The site on the abasic site processing protein posed a problem of charge. Its helices and loops were crowded with aspartate and glutamate, with a few nonpolar side chains between them. Carboxylates are costly to take out of water, so a binder covering them must offer replacement polar partners.

Target sequence: MCGRFSVGFEADDLSRKLDALLRDDTVYPSPALQFNPTDPVTFLRGRNGDDGSLRRELAVGRWGLIPSFAETFDSRLPSWNARSETAATLPSFKASLQKWRAVVPVSAYYEYKKSGPGRKDPKQRYIVEPDGDIITFAGLFAFWRDESVADNRDPRAWRLSCSILTMPTPPEEAHAGLHYLHDRLPVPLAPDMINDWIDPGEKNGAGLLDAVLADAYGVASSWKLRPVDLVDGNTRLVEVPNPVA

Starting nanobody, numbered sequentially along its chain: EVQLVESGGGLVQPGGSLRLSCAASGFTRFIHRMYWVRQAPGKGLEWVATIGALGSLTYYVDSVKGRFTISRDNAKKSLYLQMNSLRAEDTAVYYCARDINLDREVSLGDLDGLYRGQGTLVTVSS

Predicted structure:
């Protein structure tokens, strides 16, 4: 379950790395070794001009997608992930896939490898790191209207949330480490696909998703895994010399 | 190694039609945004039309809306511009184009960010 990641960059660093504007009305999360479901997280979205120009913008939203039709800005569903196999048809995700696609930039993500099938069997945290310094996940986002705020122009009237798309992990021959770590892979984007992915004018989001999925194992092929623990209230990362899994 | 080759230009009377083609080669994949731009005699480059990766998203400069249609065939790595109801002011060299850099925002106010072919001349004259 792809539910933990690190971001080691300040908002200004992400703005430069992604060629994306910051919003004056937004408080961006500080760098942290671990972000959890429901935390506010930074994501990239696109905006069109009338001439087809595409502006990149960094937004902040709840990690756990809340669709526009929800009664409250909350969910008991694990909507911080969206399965690529069903995102085009599930009510919570289909509108976002059609128009409101996001990129979630991270430094690394965490996953747990079990030593056996039982609930009591030990599990080991692994960090999954890119060859460079950033991973860009394919995601979805949604707007939710807070009707307690009367003025639609008030920034508080619109609450944002996002989800990270997932797919099956690669076969063993493509990446043994990822194959044996977990059965789901957060979907990565190649840098040259980001503009096409975030373009809200492109209504064939399912077709874009197919193209992104076709590249994903290649993008992930250079990722490395290390067994780690987070200590001192998740403020310090340490390597595990003799992992149990 | 990336090449864009335009064709289909020529001399046509006002009110006539032409269809421009662009053959792309050297791309690993042909699914990114593409453009037509033009340069009238003695003038700078002007953006004409944009098409999205899968062909469903299109934008046009106001002066050609309703007369020009951009389209693409990704399997053939080809881009097209159907030009109808041509006017004298449409006389220009027409270029197909792509973004030079795919890792930054797209601004069409400055066309220096576009890679373009050699162009094809369209002359609209009575």

All structures and outcomes were computed, with nothing measured in a laboratory. Each mutant was made from the current lead, initially this nanobody, and compared with it.

## R33W/V106Q

Binder Arg33, in CDR1, formed a salt bridge with target Asp199 and hydrogen-bonded to the target's Gly52 backbone. Val106, in CDR3, lay against target Leu54, their backbones hydrogen-bonded. The swaps were predicted to weaken binding greatly, and no reliable pose emerged. Losing the charge pair was one plausible cause, though neither swap was tested alone.

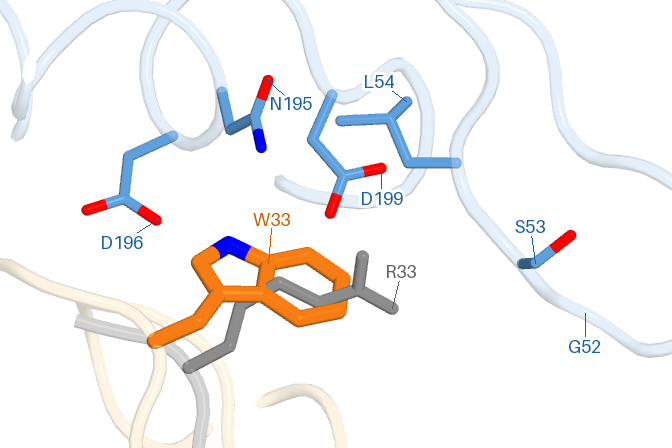
R33W near target Gly52 and Asp199, with the old side chain gray, the new one orange and target residues blue. Each close-up shows one of several predicted models, with close polar atoms joined by dashes; only those that persist from model to model count as bonds in the text.

## S56E/S107T

In CDR2, Ser56 hydrogen-bonded to target Glu202, while Ser107 in CDR3 only grazed target Ser53. The mutant gave a predicted loss. Binder Thr107 remained peripheral, and Glu56 bonded to target Asn204 but sat near Glu202, suggesting that repulsion outweighed the new bond.

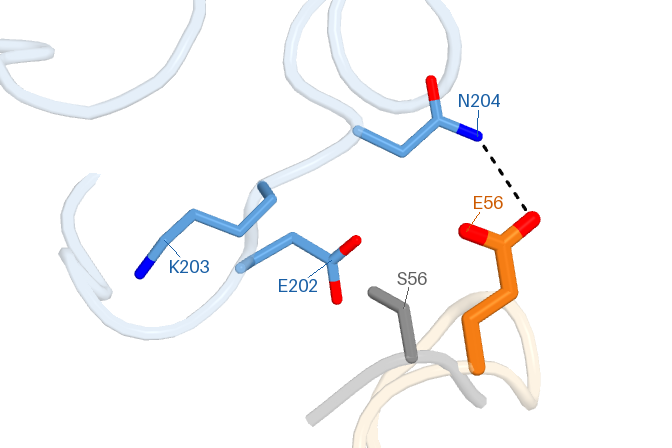
S56E beside target Glu202, Lys203 and Asn204.

## G52S/L54F

The binder's Gly52, in CDR2, had no stable contact, and its Leu54 rested against target Glu202, Asn204, Gly207 and Leu208. This pair was predicted to strengthen binding greatly and became the current lead.

Binder Ser52 now hydrogen-bonded to target Glu202, as did the backbones of binder Phe54 and Gly55, while Phe54 covered the same patch as leucine. The ring and hydroxyl may together have seated CDR2 more snugly around the glutamate, outweighing binder Arg29's lost contacts with target Asp192 and Met193.

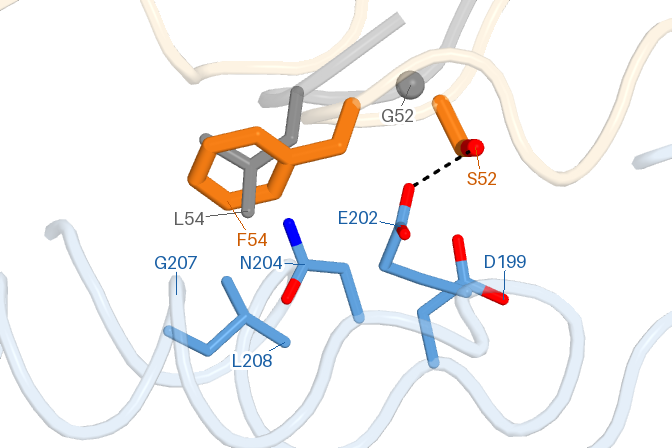
G52S/L54F with target Glu202, Asn204, Gly207 and Leu208.

## R33F/L108G

Binder Arg33 engaged target Gly52, Asp199 and, through its own backbone, Asp196. Leu108 in CDR3 touched target Asp51. A large predicted loss followed, with no dependable placement. Phenylalanine cannot form a salt bridge, and glycine may also have loosened CDR3.

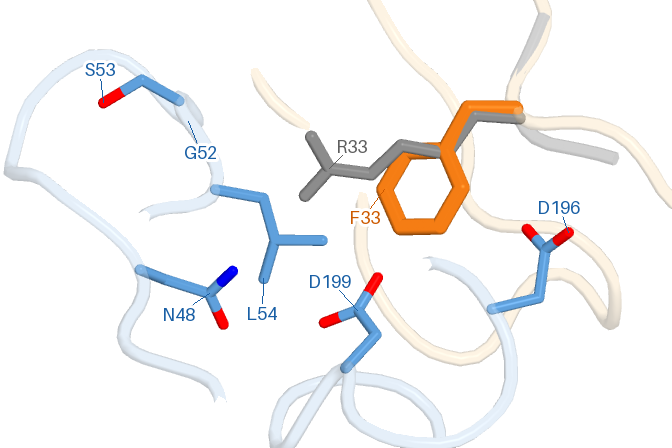
R33F laid onto the earlier pose, near target Gly52, Asp196 and Asp199.

## D103N/R104K

In CDR3, the backbones of Asp103 and Arg104 bonded to target Arg56 and Asn195, respectively, and Arg104 also touched target Asp19. The swaps were predicted to improve binding, and both were carried forward.

Binder Asn103 bonded to target Arg56 through its side chain and met Pro191, while binder Lys104 kept arginine's contacts. Removing a negative charge near an acidic surface plausibly helped, although the two contributions were not separated.

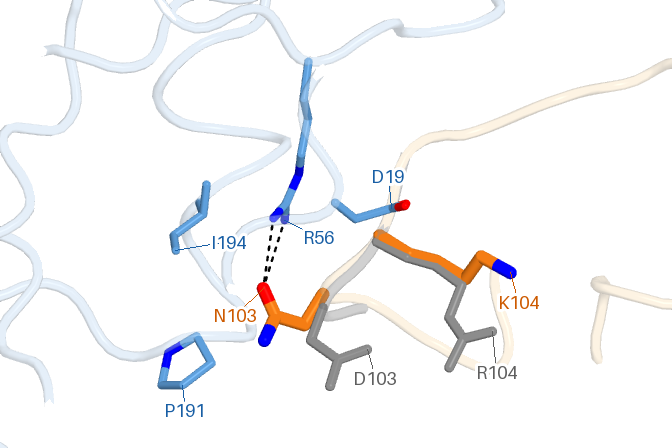
D103N/R104K with target Asp19, Arg56 and Pro191.

## R33A/A53S

Binder Arg33 still paired with target Asp199. Ala53 in CDR2 fitted against target Asp196 and Glu202, its backbone bonding to the latter. The mutant was predicted to impair binding severely and could not be placed reliably. A small residue at position 33 thus fared like the aromatics, pointing to the missing arginine, though A53S may have shared the blame.

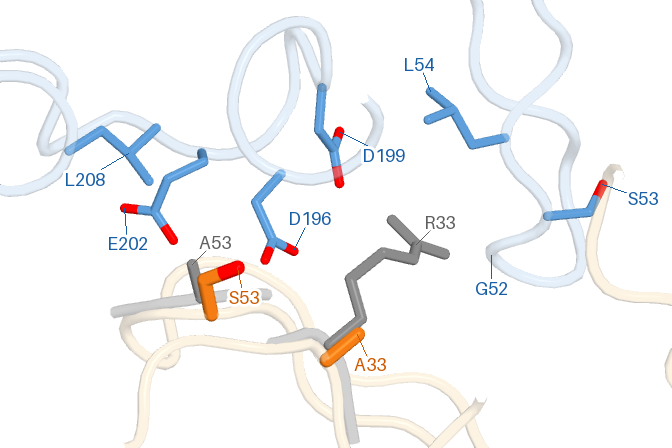
R33A/A53S near target Asp196, Asp199 and Glu202.

## A53S/V106I

Binder Ala53 contacted target Asp196 and Glu202, and binder Val106 paired with the target strand at Leu54. These conservative swaps produced a large predicted loss. In an altered pose, binder Ser53 made a backbone bond to target Asp196, and binder Ile106 had no lasting contact. One or both positions may have lacked room for a larger side chain.

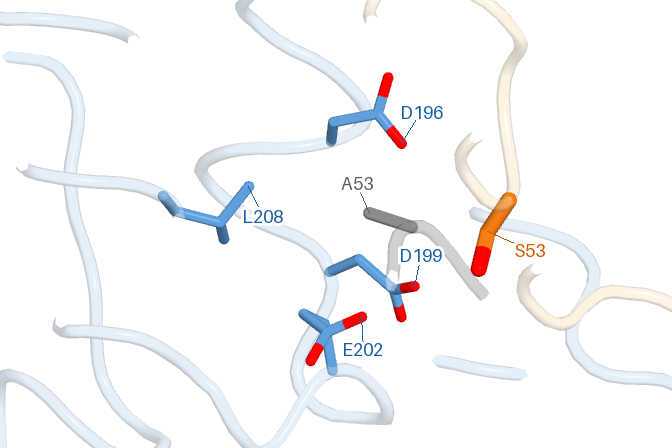
A53S beside target Asp196 and Glu202.

## R33Y/T50W

Binder Arg33 bonded to target Gly52, Asp196 and Asp199, and Thr50 in CDR2 bonded to the target's Asp51 backbone. Binding was predicted to weaken sharply, leaving the pose uncertain. The lost charge was again a likely cause, perhaps compounded by crowding from two large rings.

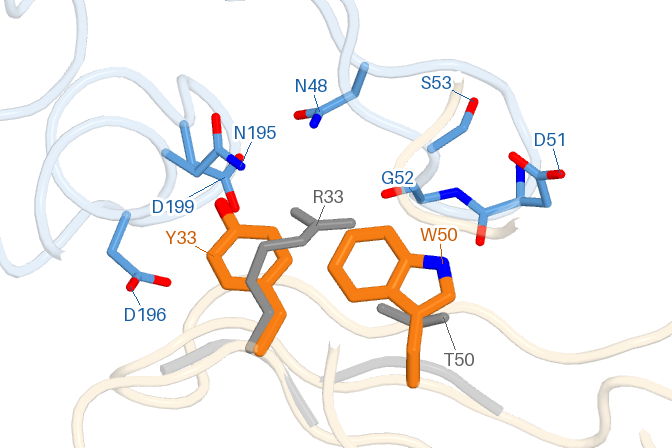
R33Y/T50W laid onto the earlier pose, near target Asp51, Gly52 and Asp199.

## I31H/K104H

Ile31 in CDR1 leaned on target Met193. Binder Lys104 touched target Asp19 and made a backbone bond to Asn195. The predicted loss was large, and no trustworthy complex resulted. Histidine may have been too polar for the methionine contact or, being mostly neutral, a poor substitute for lysine near aspartate.

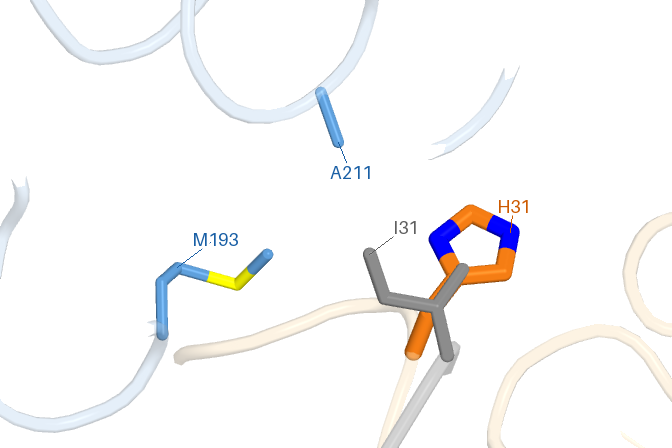
I31H laid onto the earlier pose, near target Met193 and Ala211.

## L57I/Y59L

In CDR2, Leu57 touched target Gly201, while Tyr59 hydrogen-bonded to target Asn48 and lay across Asp50, Asp51 and Gly52. The swaps were predicted to impair binding. Binder Ile57 preserved its contact, but Leu59 reached only target Gly52, and binder Trp47 and Thr50 lost hold of target Asp51. Tyrosine's ring and hydroxyl probably helped secure this loop.

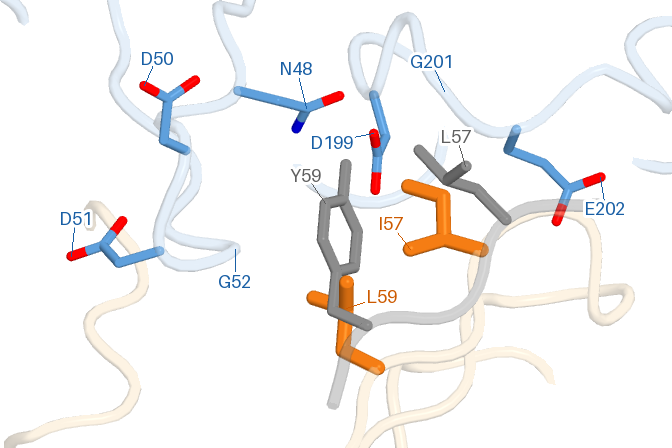
L57I/Y59L with target Asn48, Asp50, Asp51, Gly52 and Gly201.

## N103S/E105P

In CDR3, Asn103 contacted target Arg56 and Pro191, and the binder's Glu105 backbone bonded to target Asp19. Predicted binding was essentially unchanged, so the current lead stayed. Binder Ser103 kept both partners, now bonding through its backbone, and Pro105 rested against target Asp19 and Arg56. The new packing may have offset the bond that proline could not donate.

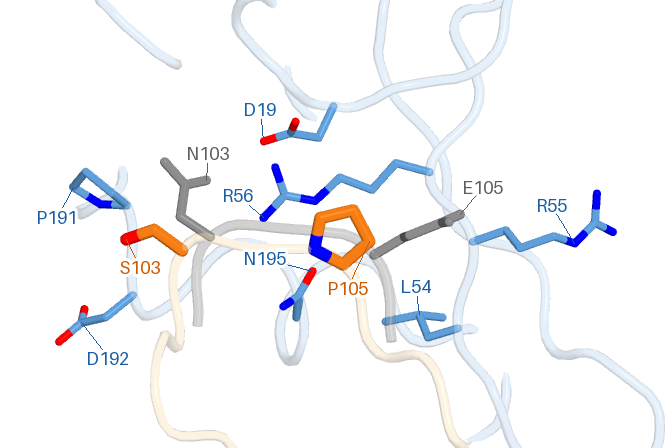
N103S/E105P near target Asp19, Arg56 and Pro191.

## F54L/E105P

Binder Phe54 covered target Glu202, Asn204, Gly207 and Leu208, and binder Glu105 bonded to target Asp19. This mutant was predicted to weaken binding greatly. Leucine kept the same partners, but binder Ala53 and Ser56 lost their backbone bonds to target Glu202. Because E105P had been tolerated alongside N103S, with the same proline contacts, F54L was the likelier cause. The ring may have braced CDR2.

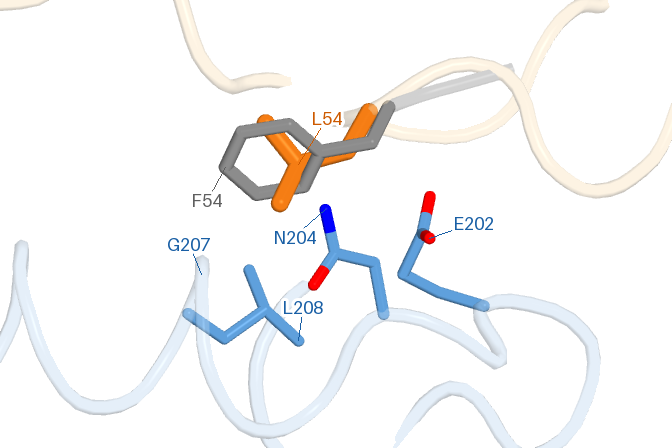
F54L against target Glu202, Asn204, Gly207 and Leu208.

## F54S/G55R

The backbones of binder Phe54 and Gly55 both bonded to target Glu202, with Phe54 also reaching target Leu208. A large predicted loss resulted, without a credible pose. Serine probably gave up too much packing surface, and replacing glycine may have strained the loop despite the added positive charge.

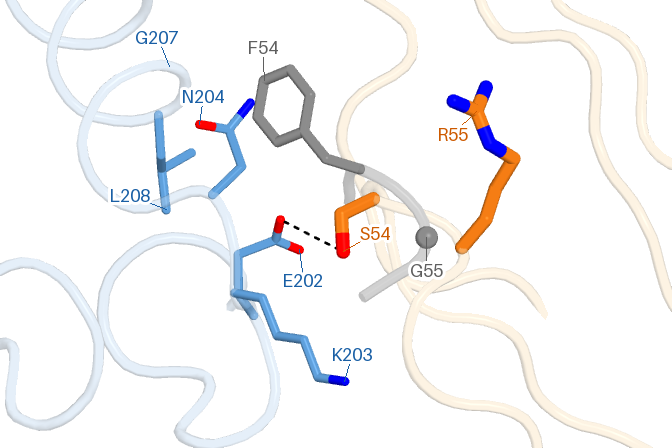
F54S/G55R near target Glu202, Lys203 and Leu208.

## A53K/L57A

Binder Ala53 sat against target Asp196 and Glu202, and binder Leu57 against target Gly201. The swaps were predicted to impair binding severely, and the arrangement was unresolved. Lysine complemented the nearby charges but may not have fitted, while alanine offered less surface at position 57.

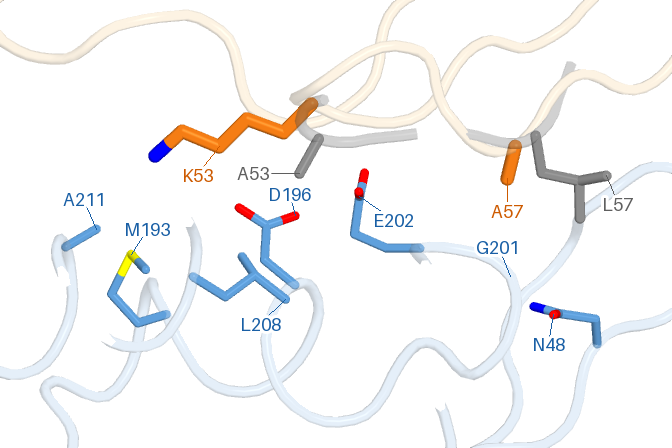
A53K/L57A with target Asp196, Gly201 and Glu202.

## S52R/F54W

Binder Ser52 hydrogen-bonded to target Glu202, and binder Phe54 covered the adjoining patch. Enlarging both gave a large predicted loss and no reliable structure. Either side chain could have overfilled the space around the glutamate.

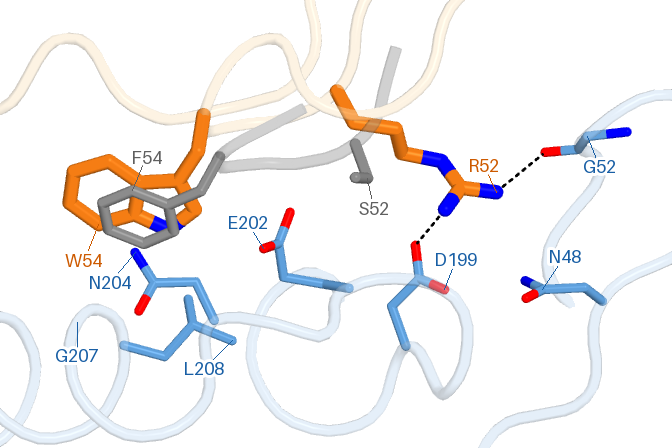
S52R/F54W near target Asp199, Glu202 and Leu208.

## Final design and site preferences

The best design carried G52S/L54F/D103N/R104K, with a confidently modelled interface and a large predicted gain over the start.

Final sequence: EVQLVESGGGLVQPGGSLRLSCAASGFTRFIHRMYWVRQAPGKGLEWVATISAFGSLTYYVDSVKGRFTISRDNAKKSLYLQMNSLRAEDTAVYYCARDINLNKEVSLGDLDGLYRGQGTLVTVSS

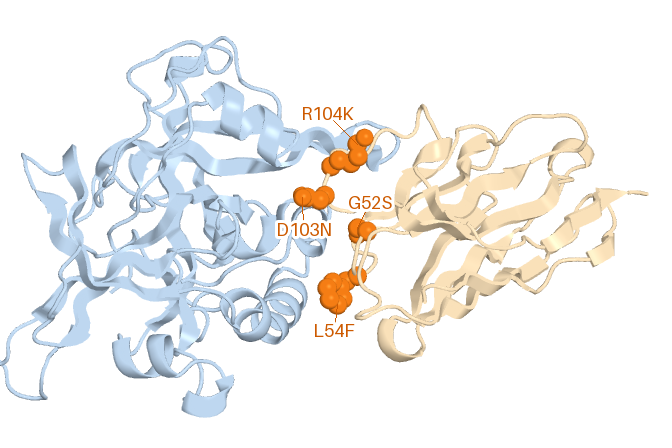
The final complex, with the target pale blue, the binder pale orange and side chains differing from the start as orange spheres.

The predictions favored a CDR2 that surrounded target Glu202 with hydrogen bonds, using small residues at binder Ser52, Ala53, Gly55 and Ser56 and a phenyl ring at position 54. They also favored binder Arg33 opposite target Asp199, Tyr59 along the target's Asp51 loop, and nonpolar Ile31 and Val106 against target Met193 and Leu54. In CDR3, a neutral polar residue at 103 suited the site alongside Lys104, while position 105 appeared more permissive.

Because swaps came in pairs, these individual preferences remained inferences. The predictions argued against replacing binder Arg33, placing an acid beside target Glu202, or crowding the small CDR2 positions with long side chains, even positively charged ones.